The target is a metalloregulator ArsR/SmtB family transcription factor from Tissierellales, possibly a single domain of it.

Target sequence: MIEKDNIKTFKALSDNNRIKILYLLKEEKSTFKNIESNLELTQPTISHHIKILKEAGLIVEEKQGKYKCYSINKLQVELVGEYIQSLSK

Starting nanobody, numbered sequentially along the chain: QVQLVESGGGSVQAGGSLRLSCAASGVTGSLKAMGWFRQAPGKQREFVAAITVRDGSTYYADSVKGRFTITRDNAKNTMYLQMDSLKPEDTAVYYCNAPIQLDDTSYGEYWGQGTQVTVSS

This is the structural model for those sequences.
């Protein structure tokens, strides 16, 4: 995942709305509804973006009561950042 | 149920050493990497070090390079952080972290409860 999925991860980051989703999650977990309220997109489109981020390992999904919450996969983000930085060394 | 348990924290004087352990139990998915984060009072949690399972690649924050060494015992799902040449600014609660792949489309993120490291000048 981490090394072999770098292309998938970079493709997942190459979208303005997915970057917005990541910034919403940077400080705290968030529900689908809160993510939706911050984007001018249809629910199926937001669901598609979330799926791409999940499959790239950039966010994690956890159940909180009856709702699903999303948060940043901090270790995966750190490893991707270190990979990028290693290209300049 | 996945549990991450840290141990090895404590108090030392500047220039001293400590070795942290993180044992992962109850792993039912695929463990791909393990890492350490730390949080000092009044600061945000920051990355310290990570090791990947597949090839054992290691990664370090600039503030700890050359002083800290991360290793892993594959047979035990346990990682270690050897902390040498400790400085007062290394004082923090150290957290073990592991993203575990549950299936092709999802990860679970797991954290330990933290172990305190205190470095006196």
């Amino acid at each position: 995942m981490i090394e072999k999925d770098n292309i998938k991860t970079f493709k997942a980051l190459s979208d303005n709305n997915r970057i917005k989703i990541l910034y919403l999650l940077k400080e705290e977990k968030s529900t689908f509804k809160n993510i939706e309220s911050n984007l001018e997109l249809t629910q199926p489109t937001i669901s598609h973006h979330i799926k791409i981020l999940k499959e790239a390992g950039l966010i994690v999904e956890e159940k909180q009561g009856k709702y699903k919450c999303y948060s940043i996969n901090k270790l995966q983000v750190e490893l991707v950042g270190e990979y990028i930085q290693s290209l300049s060394k | 149920q996945v549990q991450l348990v840290e141990s090895g924290g404590g108090s030392v004087q500047a220039g001293g050493s400590l070795r942290l352990s993180c044992a992962a139990s109850g792993v039912t998915g695929s463990l791909k990497a393990m890492g350490w984060f730390r949080q000092a009072p009044g600061k945000q949690r920051e990355f310290v070090a990570a090791i990947t399972v597949r090839d054992g690649s290691t990664y370090y924050a600039d503030s700890v390079k050359g002083r800290f060494t991360i290793t892993r015992d594959n047979a035990k799902n346990t990682m270690y952080l050897q902390m040498d040449s400790l400085k007062p600014e290394d004082t923090a609660v150290y957290y073990c972290n592991a993203p575990i792949q549950l299936d092709d489309t999802s990860y679970g993120e797991y954290w330990g409860q933290g172990t305190q490291v205190t470095v006196s000048s």

All structures and binding outcomes described here are computational predictions, not measurements.

Round 1 introduces P99S in the binder's CDR3, and this variant is predicted to bind far more tightly than the starting design. With Pro99, the nanobody has no reliably modelled placement on the target. With Ser99 it does, and the serine hydrogen-bonds to target Asn73. Replacing proline supplies a hydroxyl and a backbone NH and relaxes a constraint on the loop, any of which could contribute. The variant becomes the parent sequence.

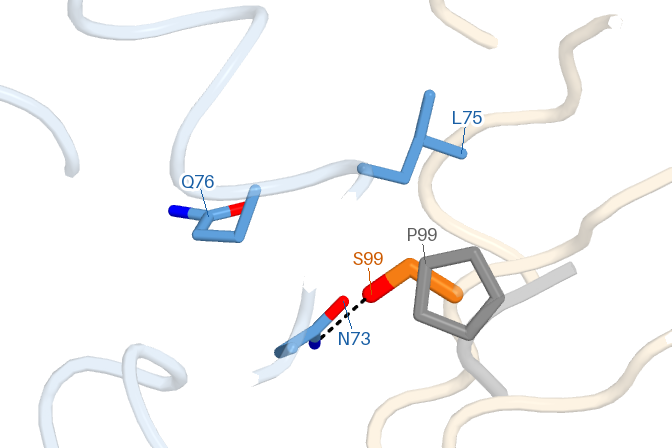
P99S is shown with target Asn73, Leu75 and Gln76, with the old side chain in gray, the new one in orange and target residues in blue. These views use one predicted model apiece and draw its polar contacts as dashes; the text counts only contacts that most of the models share.

In round 2, predicted binding after the CDR3 mutation T105S is on par with that of the parent sequence. Threonine and serine both only graze target Lys54 and Glu55, so the threonine methyl appears to add little. Thr105 is retained.

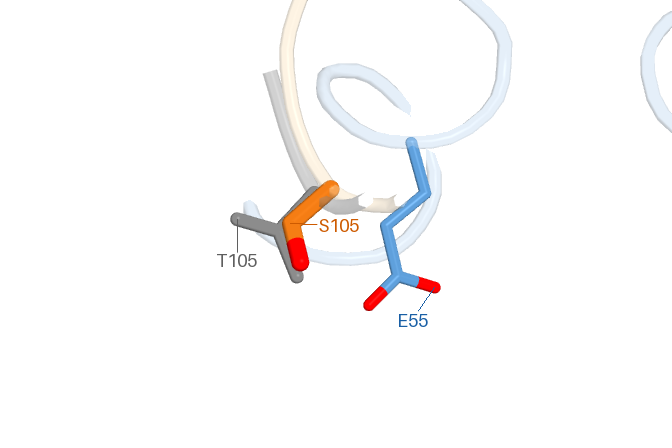
T105S is shown with target Glu55.

Round 3 pairs G35I in CDR1 with R54N in CDR2, a combination predicted to hurt binding severely. In the parent, Gly35 lightly touches target Leu75 and Arg54 forms a salt bridge with target Glu3, whereas the variant cannot be placed with confidence. Isoleucine may crowd the space beside Leu75, and asparagine gives up the positive charge, but the two effects cannot be separated. Neither mutation is kept.

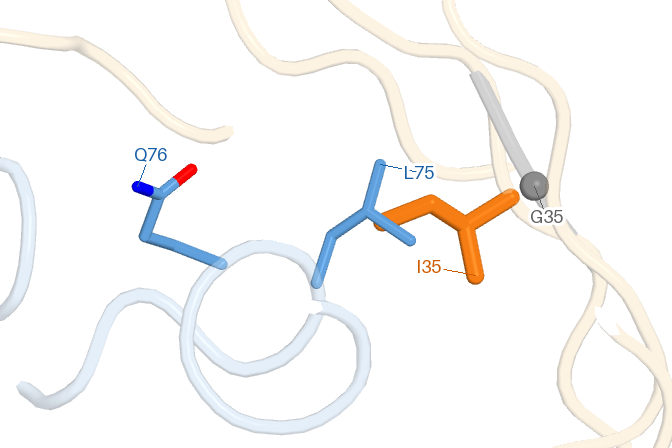
G35I is shown with target Leu75 and Gln76, with the variant superimposed on the earlier design's pose.

Round 4 combines A33F in CDR1 with G108Y in CDR3, and affinity is estimated to be far lower than that of the parent sequence. Binder Ala33 rests against target Leu75, and Gly108 skims target Val60. With aromatic rings at both positions, no dependable binding mode remains. One or both sites may lack room for a ring, and the pair is discarded.

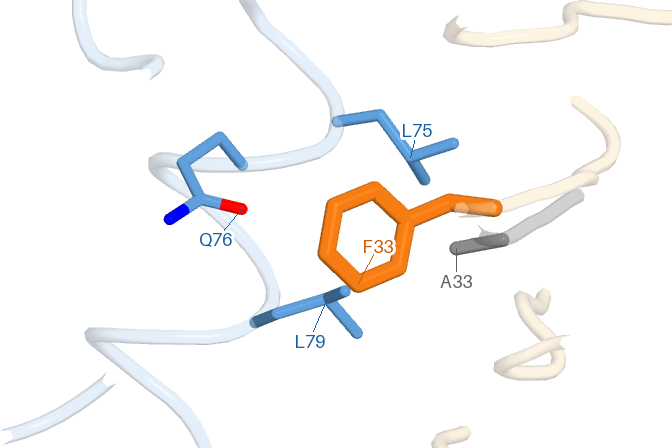
A33F is shown with target Leu75, Gln76 and Leu79.

Round 5 evaluates T52W in CDR2, which is predicted to bind about as strongly as the parent sequence. Thr52 packs against target Leu79, and the larger tryptophan also reaches target Ile2. Elsewhere, binder Ala50 meets Leu79, Arg54 forms a salt bridge with target Asp5, and Ser99 hydrogen-bonds to target Gln76. These additions bring no clear benefit, so Thr52 stays.

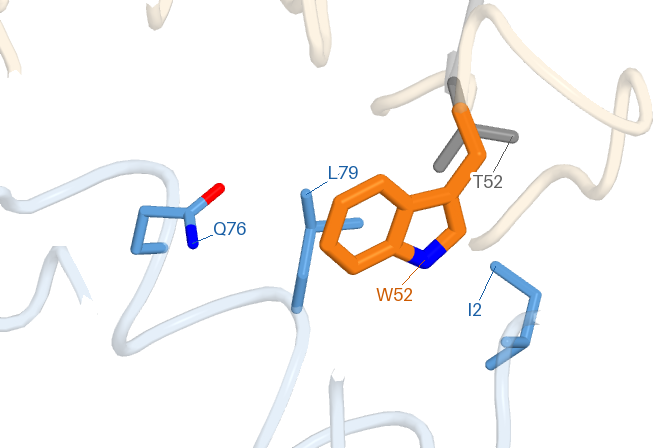
T52W is shown with target Ile2, Gln76 and Leu79.

In round 6, Y59W in CDR2 keeps predicted binding steady. Tyr59 lies against target Leu79 and Glu82, and tryptophan extends that contact along the helix to Tyr83 and Ser86. Either ring seems to cover the useful part of this surface, and the parent sequence is unchanged.

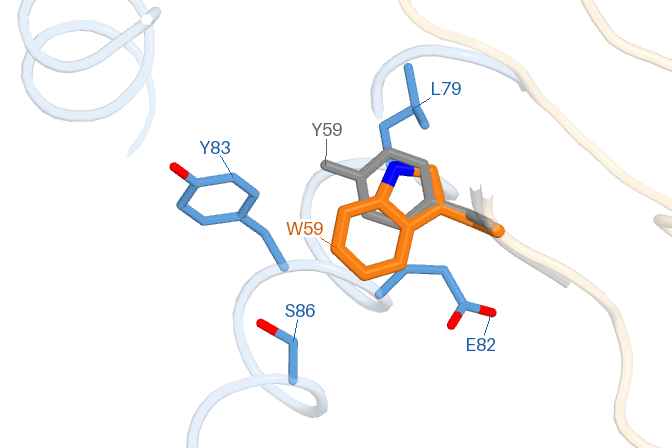
Y59W is shown with target Leu79, Glu82, Tyr83 and Ser86.

Round 7 introduces S106L in CDR3, and this variant is predicted to bind less tightly than the parent sequence. Both residues make only glancing contact with target Lys54, although neighboring binder Thr105 now packs against target Glu55. A plausible cost is that leucine places a hydrophobic group near a charged surface without burying it. The mutation is dropped.

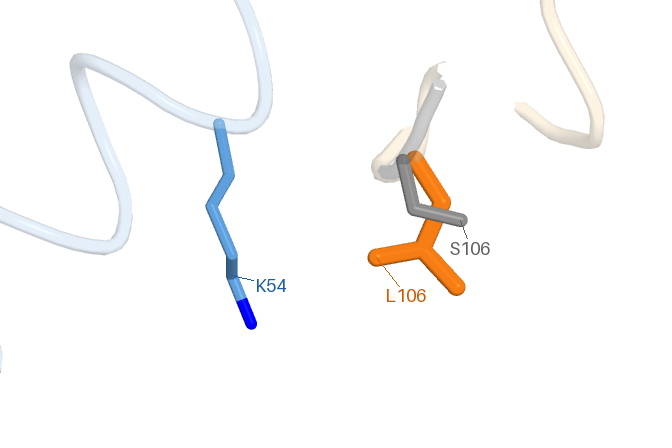
S106L is shown with target Lys54.

In round 8, predicted binding after the CDR3 mutations Y107T and E109L is far worse than that of the parent sequence. Tyr107 sits against target Gly57, whereas the smaller threonine only brushes Gly57, Val60 and Asn73. Binder Glu109 packs against target Asn73 and Lys74 and hydrogen-bonds to the backbone of Lys74 and Leu75. Leucine contacts Val60 and Asn73 but cannot form such bonds, and framework Trp111 also loses its contact with Lys74. Losing the ring, the polar group or both could account for the decline. Neither mutation is retained.

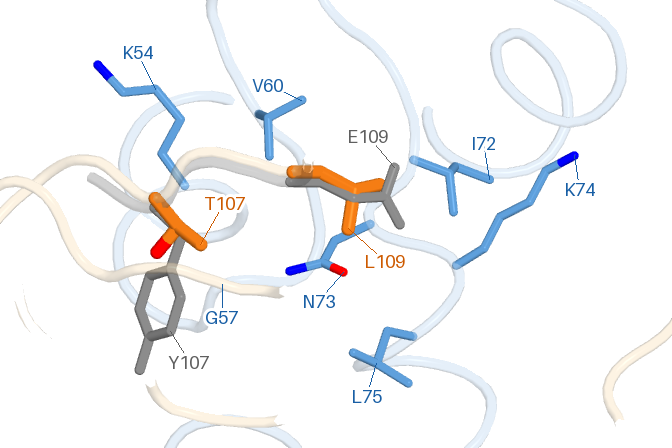
E109L and Y107T are shown with target Lys54, Gly57, Val60, Ile72, Asn73, Lys74 and Leu75.

Round 9 concerns S106Q in CDR3, which is predicted to help binding. Like serine, glutamine grazes target Lys54, and it also reaches just to target Glu61. Binder Ser99 gains packing and a hydrogen bond with target Gln76. Given the leucine result, a long polar side chain may suit these charged surroundings better than a hydrophobic one, although its direct contacts are faint. The parent sequence now carries P99S and S106Q.

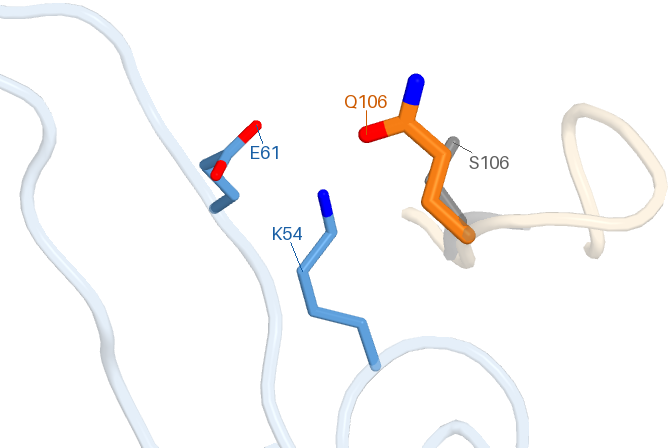
S106Q is shown with target Lys54 and Glu61.

Round 10 tests T105S on this new background, and affinity is estimated to be close to that of the parent sequence. The light contacts with target Lys54 and Glu55 persist. Binder Ser99 loses its interactions with target Gln76 at no evident cost, which suggests that they do not by themselves explain the preceding gain. Thr105 again stays.

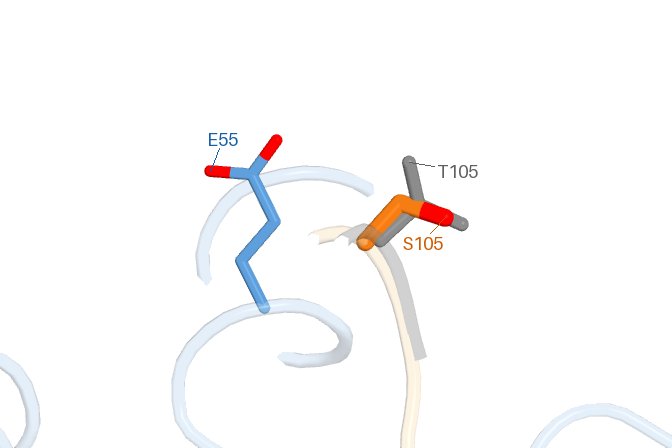
T105S is shown with target Glu55.

Round 11 evaluates G108Y together with E109D, both in CDR3, and this binder is predicted to bind far more weakly than the parent sequence. Gly108 skims target Val60 and Asn73, while tyrosine, despite its size, merely skims Val60 and Glu61. Asp109 packs against Val60 but lacks the glutamate's contacts with Asn73 and Lys74 and its backbone hydrogen bonds. Binder Ser99 also disengages from target Gln76. The loop may sit differently in this variant, which is not carried forward.

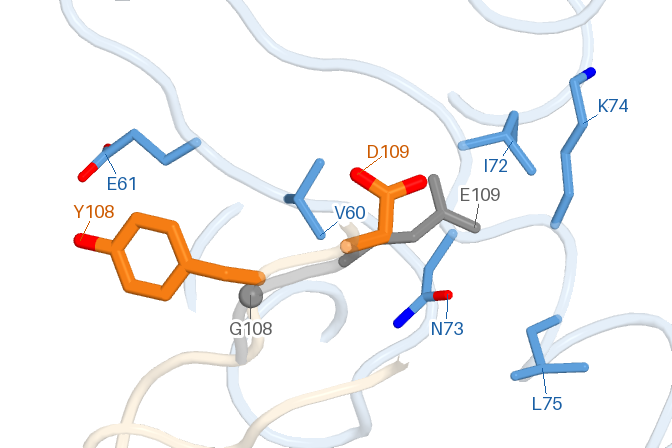
E109D and G108Y are shown with target Val60, Glu61, Ile72, Asn73, Lys74 and Leu75.

In round 12, T105V in CDR3 lowers predicted binding. Valine touches target Lys54 and Glu55 as lightly as threonine does, so the contacts do not explain the result. Because serine is tolerated and valine resembles threonine in shape, the hydroxyl is probably the useful feature at this polar edge. The parent keeps Thr105.

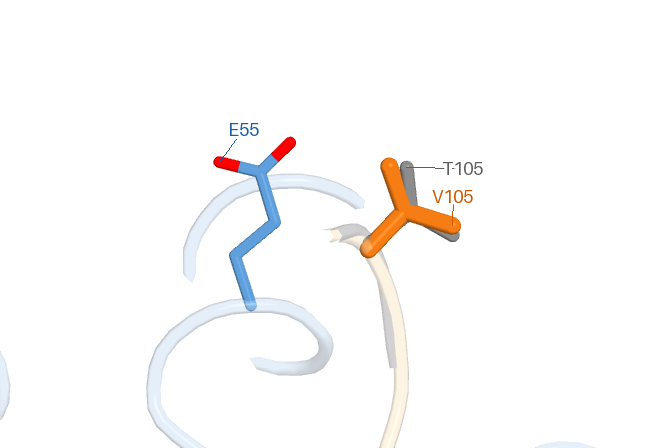
T105V is shown with target Glu55.

Round 13 introduces E109D. Taken alone, this mutation is expected to leave binding about as tight as that of the parent sequence. The shorter aspartate packs against target Val60 and Asn73 and gives up the contact with Lys74 and the hydrogen bonds to the Lys74 and Leu75 backbone, while binder Arg54 gains packing against target Glu3. Those bonds therefore appear dispensable, and the loss in round 11 probably stems from G108Y, alone or in combination with the aspartate. Glu109 remains in the parent.

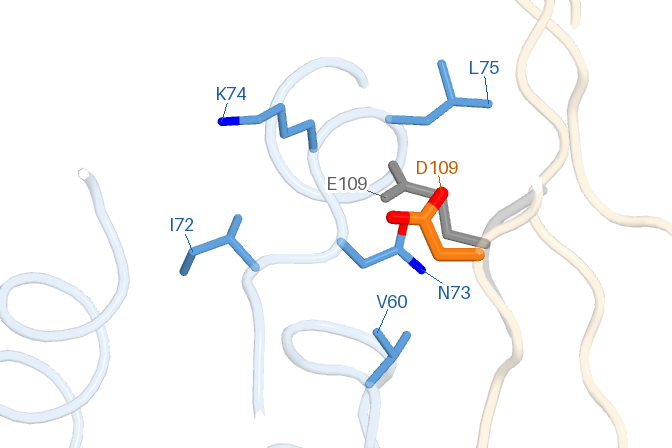
E109D is shown with target Val60, Ile72, Asn73, Lys74 and Leu75.

In round 14, predicted binding after the CDR3 mutation D104E matches that of the parent sequence. Both acidic residues make only marginal contact with target Lys8 and Glu55. The extra methylene preserves the charge and finds no new partner, and the mutation is not adopted.

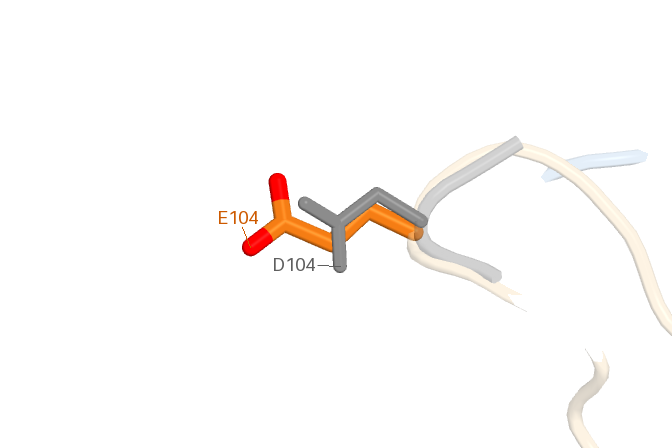
D104E is shown, with no target residue near enough to be drawn.

Round 15 pairs A33I in CDR1 with G108K in CDR3, which together are predicted to hurt binding. Isoleucine extends the alanine's contact with target Leu75 to Gln76 and Leu79. Lysine replaces the glycine's light contacts with target Val60 and Asn73 with a hydrogen bond to the backbone of Glu61. However, binder Thr52 no longer packs against Leu79. The added bulk may displace neighboring residues, or the loop may need the flexibility of glycine, but neither mutation can be singled out. Both are discarded.

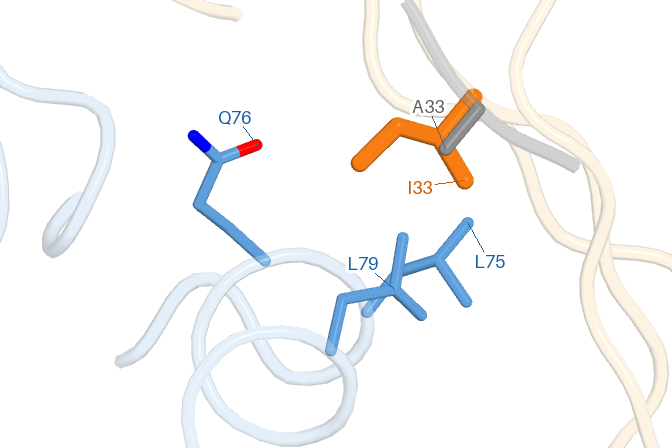
A33I is shown with target Leu75, Gln76 and Leu79.

Round 16 combines R54G in CDR2 with E109N in CDR3, and affinity is estimated to be higher than that of the parent sequence. Arg54 has no persistent target contact in this parent, and glycine only grazes target Glu3, so little is given up. Asn109 exchanges the glutamate's Lys74 packing and backbone hydrogen bonds for a hydrogen bond to target Asn73, against which it still packs. A neutral amide can both donate and accept hydrogen bonds and may suit Asn73 well, but the gain could also come from the change in CDR2. Both mutations are kept.

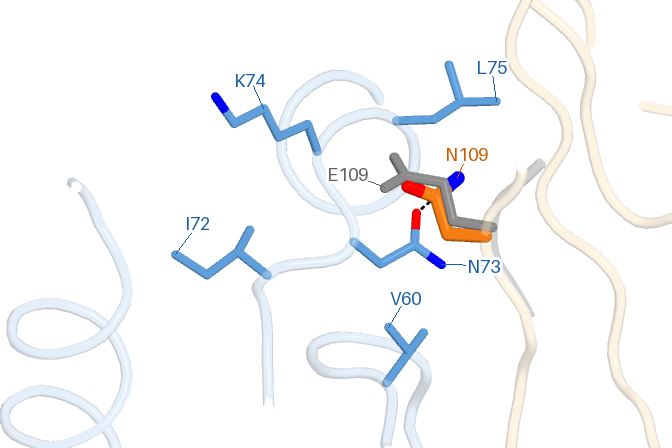
E109N is shown with target Val60, Ile72, Asn73, Lys74 and Leu75.

The best design overall carries R54G, P99S, S106Q and E109N. It has a confidently modelled interface and is predicted to bind far better than the starting nanobody.

Final sequence: QVQLVESGGGSVQAGGSLRLSCAASGVTGSLKAMGWFRQAPGKQREFVAAITVGDGSTYYADSVKGRFTITRDNAKNTMYLQMDSLKPEDTAVYYCNASIQLDDTQYGNYWGQGTQVTVSS

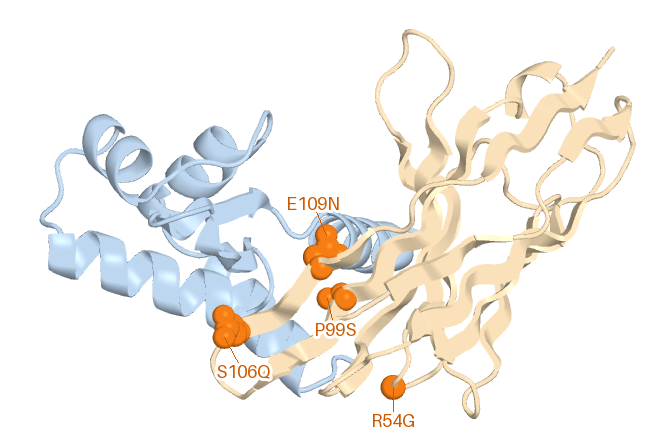
The whole final complex is shown with the target in pale blue, the binder in pale orange and the side chains that differ from the start as orange spheres.

The predictions favor a binder that covers the target helix running from Lys74 to Tyr83 and hydrogen-bonds to Asn73 just before it. Binder Ala33 and Asn97 pack against target Leu75, and Thr52 and Tyr59 against Leu79, with Tyr59 also reaching Glu82. The framework supplies further aromatic cover, with Phe37 on target Lys74, Leu75 and Glu78, Phe47 on Glu78 and Glu82, and Trp111 on Lys74. To the side, binder Tyr107 lies over target Ala56 and Gly57, and Lys32 forms a salt bridge with target Asp5. Most of these positions are not varied individually, so their roles are inferred from the modelled complex.

Compact polar side chains are favored at target Asn73. Serine at binder position 99 gives the clearest predicted gain and also bonds to Gln76, while asparagine at 109 is supported only together with Gly54. At the edge of CDR3, the predictions favor a hydroxyl at 105 and glutamine at 106, and they accept either acid at 104.

The predictions disfavor proline at binder position 99, valine at 105 and leucine at 106. Every variant that enlarges Ala33, Gly35 or Gly108 fares worse, as does the one that removes the Tyr107 ring, though always alongside another mutation. Tryptophan at 52 or 59 widens the contact without improving predicted binding. Like charges remain close between binder Asp55 and target Glu3 and between binder Lys65 and target Lys89, and whether relieving them would help is untested.